An arginine on a surface loop sits in the middle of the site where this antibody Fv is modelled against its target, a SnoaL-like protein from Actinomycetes.

Target sequence: MRDLHDLAHRYVDMWNESDPEVRRMTIAELFAPDVAHYTPMQEVHGQAEMEARVAGSYEKWVRPGTHVFRAVRNATGHHNAVRFNWEMVDIASGKVRNVGFDFVLLDQEGLIKSDHQFVDR

Starting Fv: VH: QVQLQESGPGLVKPSQTLSLTCSFSGFSLKEPGDVVGWIRQPSGKGLEWLAYINFLDYTKYNPSLKSRLTISKDTSKNQVSLKITSVTAADTAVYFCAREFVIFYGYWGQGTLVTVSS VL: DIQMTQSTSSLSASVGDRVTITCRASQRINKALAWYQQKPGKAVKLLIYYANFLQSGVPSRFSGSGSGTDYTLTISSLQQEDFATYFCQQAYSLSGTFGQGTKLEIK

Predicted starting complex, target first:
Amino acid sequence: MRDLHDLAHRYVDMWNESDPEVRRMTIAELFAPDVAHYTPMQEVHGQAEMEARVAGSYEKWVRPGTHVFRAVRNATGHHNAVRFNWEMVDIASGKVRNVGFDFVLLDQEGLIKSDHQFVDR
Amino acid sequence: QVQLQESGPGLVKPSQTLSLTCSFSGFSLKEPGDVVGWIRQPSGKGLEWLAYINFLDYTKYNPSLKSRLTISKDTSKNQVSLKITSVTAADTAVYFCAREFVIFYGYWGQGTLVTVSS
Amino acid sequence: DIQMTQSTSSLSASVGDRVTITCRASQRINKALAWYQQKPGKAVKLLIYYANFLQSGVPSRFSGSGSGTDYTLTISSLQQEDFATYFCQQAYSLSGTFGQGTKLEIK
Repeated sequence: MRDLHDLAHRYVDMWNESDPEVRRMTIAELFAPDVAHYTPMQEVHGQAEMEARVAGSYEKWVRPGTHVFRAVRNATGHHNAVRFNWEMVDIASGKVRNVGFDFVLLDQEGLIKSDHQFVDR
Repeated sequence: QVQLQESGPGLVKPSQTLSLTCSFSGFSLKEPGDVVGWIRQPSGKGLEWLAYINFLDYTKYNPSLKSRLTISKDTSKNQVSLKITSVTAADTAVYFCAREFVIFYGYWGQGTLVTVSS
Repeated sequence: DIQMTQSTSSLSASVGDRVTITCRASQRINKALAWYQQKPGKAVKLLIYYANFLQSGVPSRFSGSGSGTDYTLTISSLQQEDFATYFCQQAYSLSGTFGQGTKLEIK
């Protein structure tokens, strides 16, 4: 995946995905099999745990019809590192509720092998 | 409260550069979520997205026109500009600027007609 | 790229009619779909976003529905001011694409 903005868009939109099968396929396309995903509260390893993490977030924030995640369209990178911001948006008001930041490292195939996610609160 | 207004030359000769300005109010284009785009509509045809610029100066262009387009902003004047070089009759259209709402174009200007003619 | 098809380019109706306009995406777009209203000489107006959310200031006779690839805009009781061209747009991809439009004309 050569376009970093497309990478960030697909990554962020994965968190909006309502279909579990599409989630699983997207995870397989974006992440290394042994991906490590870190937040301040969680450490997630491998695609199966990543699927559970994404599903949980979807059920909490997106399935109720109240929020959507979007990429800020500011992805940049060098070597195998990519950084970008994302937003959690209140659908009814259009207000940005949270801004976050991900720092990802890609493997030689261009798959995300590690991902540090921060939330500005 | 969000308002946008396009301004442009009306008439442009082929091969010249078309310059458009979007003046806006009700937002600053400095905050998360602020995005302004340009869309055009040739007479009797559909809408064609051209470009957008966000609060961090990230820009994206329609790939079919990318080499001829330049979008920029001047937040001190609450303005976004679009330039299209080497225009032809195919660039005759109504040009709109619009501000995003969520991920869609929620607020549009009235549009400004630009005719490319000898 | 994601193509948006509005199979009906022109539709005739009378004041008071219930009108349905359809839009089909070339792939699933997870409800990332908007409906716009365009009248000659006027700014384009967002009506419905995320398939079924009504934009502020839009009359409640407008509604949207759909999922996957198939989406509809419904006007429950057509008013004189509703004669216009209606466009759908997907925002699932960064480029976003518009349908070709459906012109709603007075019968």

Structures and changes in binding alike come from computer predictions, and nothing here is measured experimentally. Numbering runs sequentially along each chain rather than by an antibody scheme.

The arginine is target Arg73. In the starting design it forms a salt bridge with heavy-chain Glu100, while heavy-chain Tyr52 and Tyr58 and light-chain Leu94 gather around it. CDR-H3 and CDR-L2 cover a neighbouring patch around target Arg70 and Ile91, and CDR-L1 reaches target Asn16, Glu17 and Ser18.

Heavy-chain L56N ranks higher than the starting design and becomes the current lead. Both side chains lie against target Asn74 from CDR-H2, and an amide plausibly suits that polar neighbour better than a hydrocarbon does. Farther off, light-chain Arg28 gains a hydrogen bond to target Ser18, and light-chain Phe53 meets target Ala92.

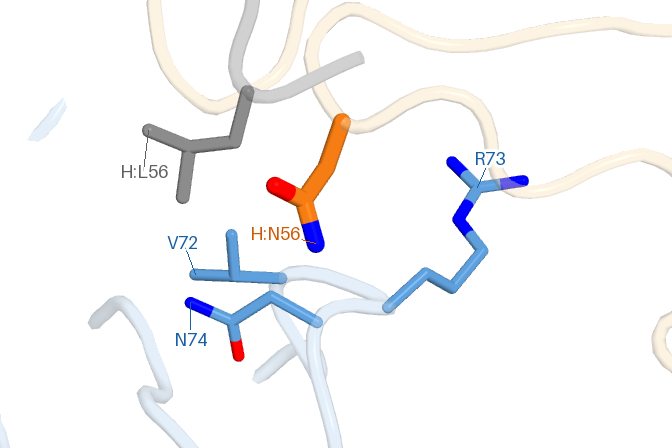
Heavy-chain L56N beside target Val72, Arg73 and Asn74, with the old side chain gray, the new one orange and target residues blue. The close-ups each come from a single predicted structure, whose polar contacts are dashed; the discussion ignores those that don't recur across predictions.

For light-chain Y50I, the predicted effect is negative. The CDR-L2 tyrosine spans target Val68 and Ile91, whereas isoleucine reaches only Ile91, and the two light-chain contacts just gained disappear. The smaller side chain probably covers this hydrophobic patch less well, and tyrosine stays.

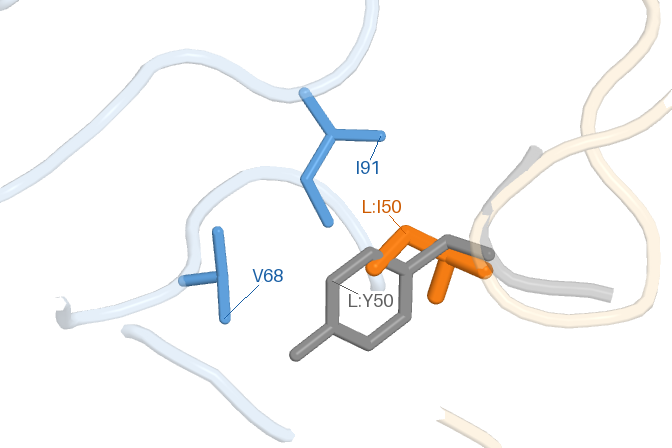
Light-chain Y50I with target Val68 and Ile91.

Heavy-chain E100D/I103T ranks far lower than the current lead, and the mutant cannot be placed reliably on the target. In CDR-H3, Glu100 normally pairs with target Arg73 and Ile103 rests on target Arg70. Aspartate may be too short for the salt bridge, and threonine offers less nonpolar surface, but their effects cannot be separated.

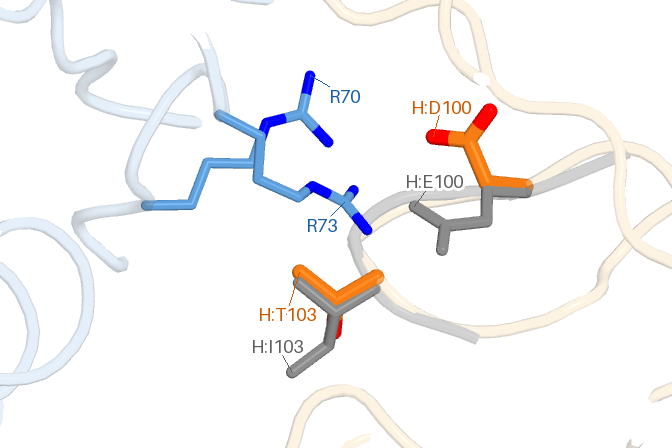
Heavy-chain E100D/I103T laid onto the earlier design's pose, with target Arg70 and Arg73.

Heavy-chain N54M/Y58F has a strongly negative predicted effect and leaves the binding mode uncertain. In the current lead's CDR-H2, Asn54 hydrogen-bonds to the backbone of target Arg73, and Tyr58 lies against target His5 and Arg73. The pair removes an amide and a hydroxyl, and either loss could matter.

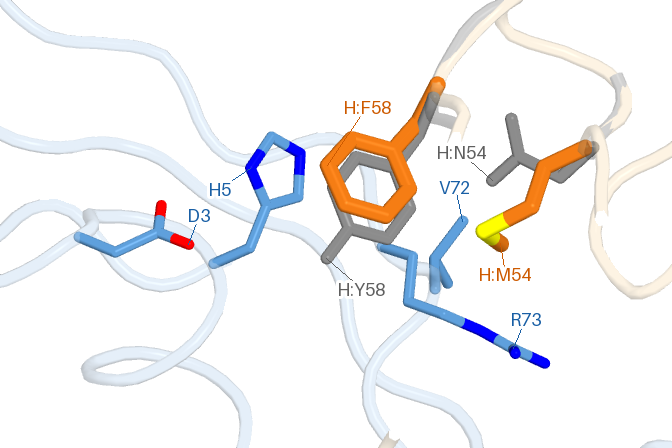
Heavy-chain N54M/Y58F superimposed on the earlier design's pose, near target Asp3, His5, Val72 and Arg73.

With light-chain Y50K/Y92R, the design ranks much lower. Arg92 in CDR-L3 keeps the backbone hydrogen bond to target His9 and adds a salt bridge to target Asp13. However, Lys50 touches target Val68 without reaching Ile91, and light-chain Arg28 loses its links to target Glu17 and Ser18. One new charge pair apparently cannot offset these losses, though neither substitution is tested alone.

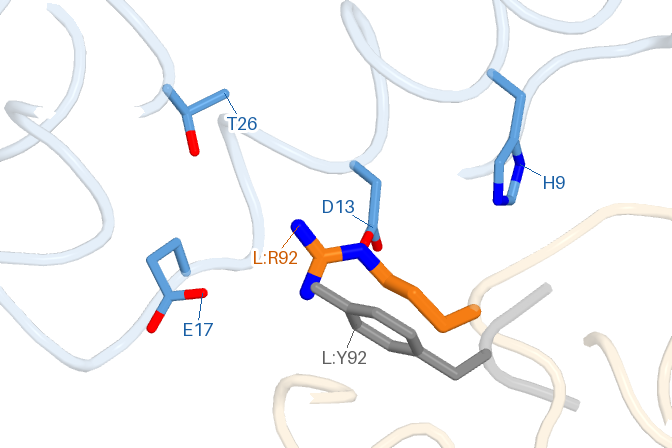
Light-chain Y92R with target His9, Asp13, Glu17 and Thr26.

Heavy-chain Y58F on its own ranks lower. Phenylalanine meets target His5 and Arg73 just as tyrosine does, so the contacts do not explain the drop, although the hydroxyl may suit these polar surroundings. The penalty is smaller than for N54M/Y58F, suggesting that N54M adds a cost in that pair.

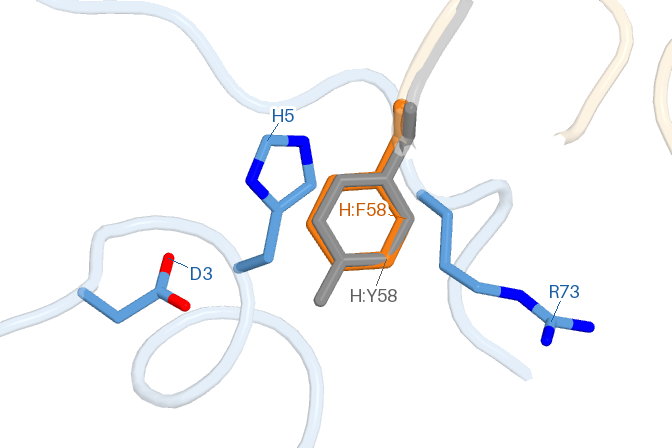
Heavy-chain Y58F near target Asp3, His5 and Arg73.

The predicted effect of light-chain N30F is strongly negative, and no dependable pose emerges. Asn30 in CDR-L1 hydrogen-bonds to target Ser18 and the backbone of target Asn16. A phenyl ring can make neither bond and probably crowds this polar corner.

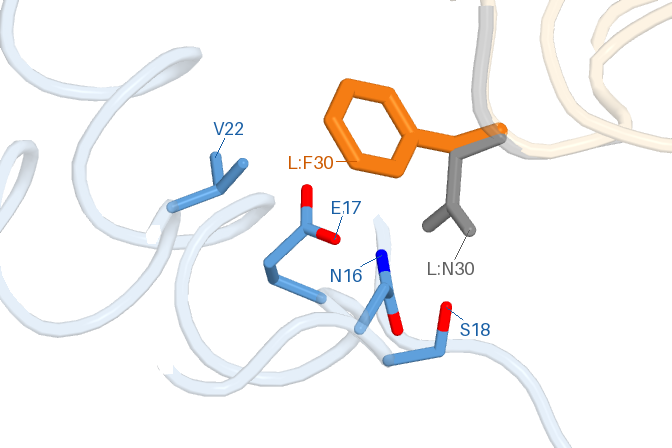
Light-chain N30F laid onto the earlier design's pose, with target Asn16, Glu17, Ser18 and Val22.

The mutant heavy-chain L29M/light-chain G96T ranks higher, and both substitutions join L56N in the current lead. Neither position, in CDR-H1 and CDR-L3 respectively, touches the target consistently before or after. Heavy-chain Pro32 does gain a contact with target Val72, so the benefit may come indirectly through loop shape, from either substitution or both.

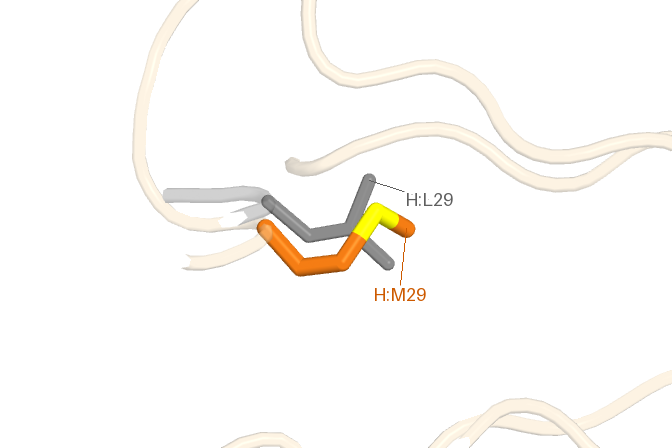
Heavy-chain L29M, with no target residue close enough to draw.

Light-chain F53Y has a negative predicted effect. This CDR-L2 ring stays on target Ile91 and gains a hydrogen bond to the backbone of target Gly65, but leaves target Ala92. The new bond may not repay the cost of stripping water from the hydroxyl, and phenylalanine is retained.

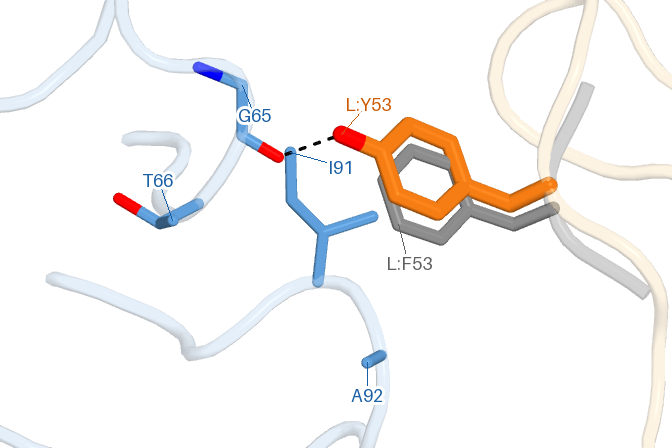
Light-chain F53Y with target Gly65, Thr66, Ile91 and Ala92.

Heavy-chain Y52E/F101Y ranks far lower, with no trustworthy placement on the target. In the current lead, Tyr52 of CDR-H2 only grazes target Arg73, and Phe101 of CDR-H3 sits against target Gly94. Both substitutions add polarity where packing may matter more, but this mutant cannot apportion the cost.

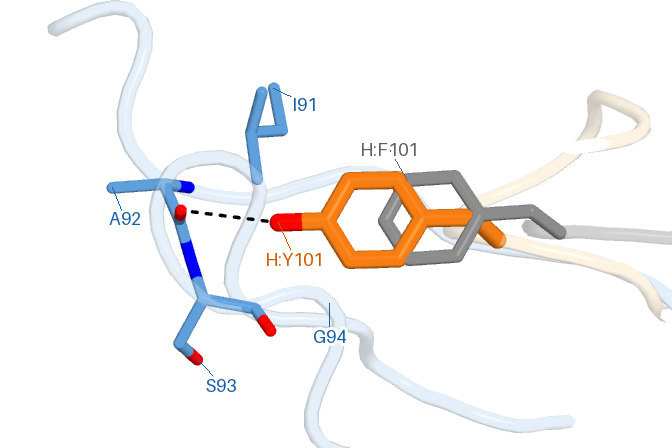
Heavy-chain F101Y beside target Ile91, Ala92, Ser93 and Gly94.

For heavy-chain V102I the predicted effect is positive, and the substitution is carried into the current lead. Like valine, isoleucine at this CDR-H3 position makes a backbone hydrogen bond to target Arg70 and touches target Val89. With one more carbon it also reaches target Ile91 and Gly94, probably filling the nonpolar patch more completely. Nearby contacts shift: heavy-chain Phe101 picks up target Ser93, while light-chain Tyr50 gives up target Ile91.

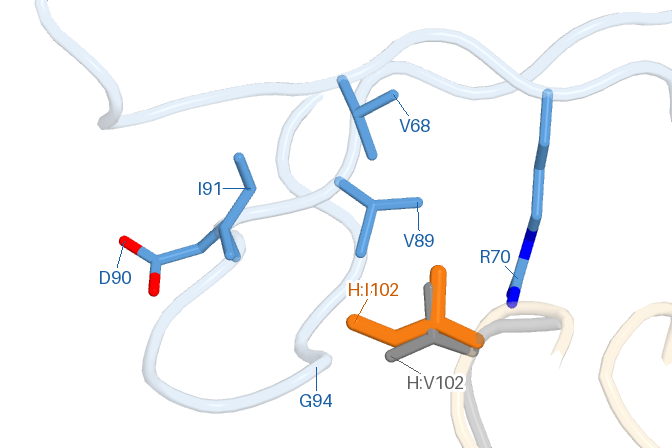
Heavy-chain V102I among target Val68, Arg70, Val89, Asp90, Ile91 and Gly94.

Heavy-chain Y52W/N56T ranks about level with the current lead and is not kept. Tryptophan lies more fully against target Arg73, and threonine preserves the contact with target Asn74. Heavy-chain Tyr58 and Lys60 gain polar links to target Asp3 and Asp6, but heavy-chain Asn54 loses its bond to the backbone of target Val72, and light-chain Leu94 leaves target Arg73. Gains and losses appear to cancel.

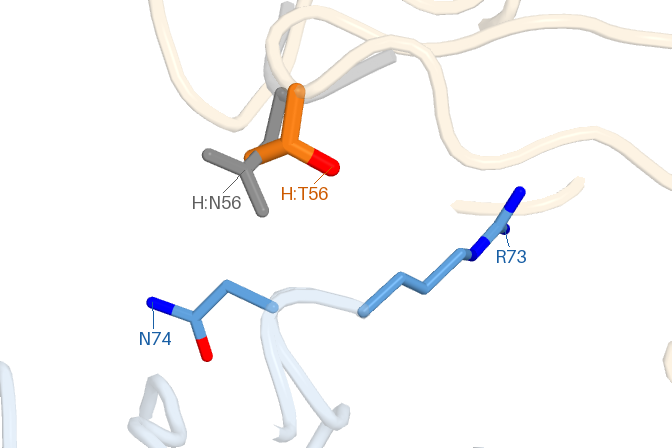
Heavy-chain N56T with target Arg73 and Asn74.

Heavy-chain I102D ranks far lower. Aspartate holds none of isoleucine's contacts, and the Fv adopts a different pose. Burying a charge against target Val89 and Ile91 is likely to be costly, which fits the better showing of both valine and isoleucine.

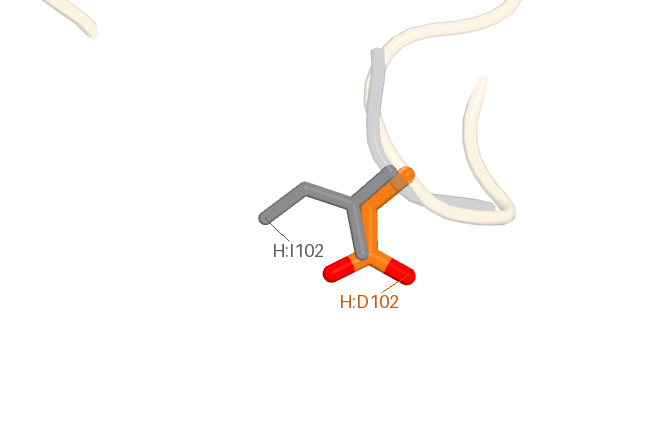
Heavy-chain I102D, with the old binder laid onto the new pose and no target residue close enough to draw.

With heavy-chain V35G/E100L, the predicted effect is strongly negative and the complex has no reliable arrangement. Val35 in CDR-H1 supports target Arg73 in the current lead, while Glu100 pairs with its charge. Glycine removes the support and leucine the counter-charge, so either could unsettle the arginine.

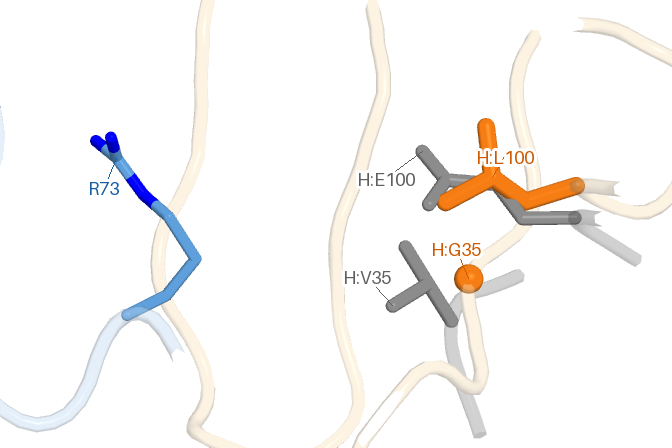
Heavy-chain V35G/E100L around target Arg73.

Heavy-chain N54W/F55N ranks much lower than the current lead. Tryptophan leans on target His5 and Arg73 in place of asparagine's hydrogen bonds to the backbone of target Val72 and Arg73. Asn55 loses phenylalanine's hold on target Val72. New polar contacts from heavy-chain Asn56, Tyr58 and Lys60 seem unable to replace that close fit to the loop.

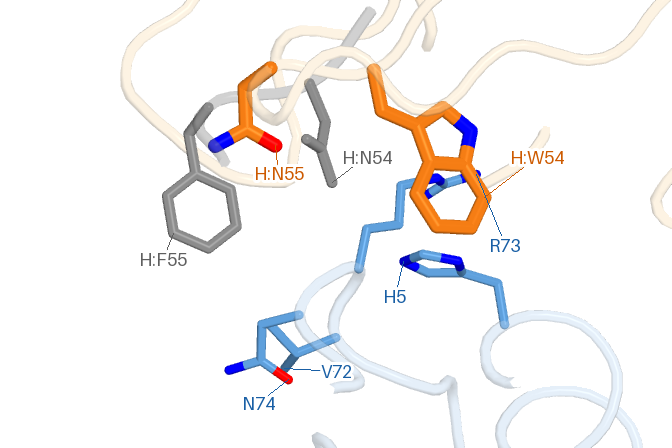
Heavy-chain N54W/F55N with target His5, Val72, Arg73 and Asn74.

Alone, heavy-chain Y52E has a strongly negative predicted effect. Glutamate turns a glancing contact with target Arg73 into a salt bridge, yet heavy-chain Asn54, Asn56 and Phe101 lose contacts with target Val72, Asn74 and Ser93, respectively. An aromatic ring here may brace the surrounding loops, consistent with the tolerance of tryptophan in Y52W/N56T. Y52E could also be enough to explain the fall of Y52E/F101Y.

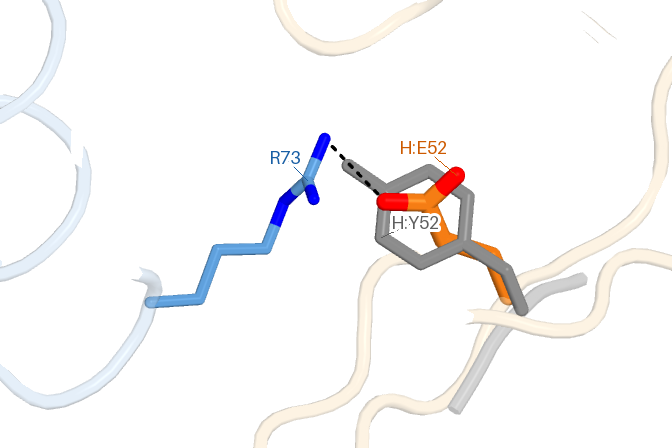
Heavy-chain Y52E beside target Arg73.

The best design overall carries heavy-chain L29M/L56N/V102I and light-chain G96T. It ranks far higher than the start, and its interface is predicted with confidence.

Final Fv: VH: QVQLQESGPGLVKPSQTLSLTCSFSGFSMKEPGDVVGWIRQPSGKGLEWLAYINFNDYTKYNPSLKSRLTISKDTSKNQVSLKITSVTAADTAVYFCAREFIIFYGYWGQGTLVTVSS VL: DIQMTQSTSSLSASVGDRVTITCRASQRINKALAWYQQKPGKAVKLLIYYANFLQSGVPSRFSGSGSGTDYTLTISSLQQEDFATYFCQQAYSLSTTFGQGTKLEIK

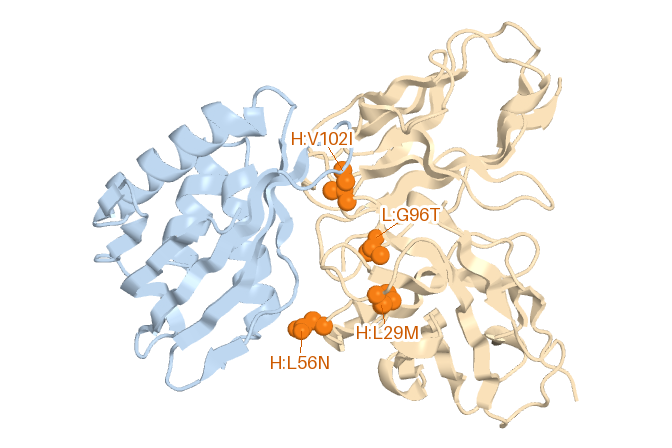
The whole final complex, with the target pale blue, the binder pale orange and side chains that differ from the start as orange spheres.

The predictions favor a binder that surrounds target Arg73, with glutamate at heavy-chain 100, valine at 35, an aromatic ring at 52 and tyrosine at 58. Along the same target loop, they favor heavy-chain Asn54 for backbone hydrogen bonds, Phe55 for packing and a small polar residue at 56. The evidence for positions 35, 54, 55 and 100 comes only from paired substitutions, as does that for heavy-chain Met29 and light-chain Thr96 outside the contact surface.

On the target's Val68, Val89 and Ile91 patch, the preferred partners are heavy-chain Ile102 and light-chain Tyr50 and Phe53, while target Asn16 and Ser18 suit the small amide of light-chain Asn30. The predictions argue against an acid at heavy-chain 52 or 102, bulky replacements for the hydrogen-bonding asparagines, and new salt bridges or hydrogen bonds won at the expense of existing contacts.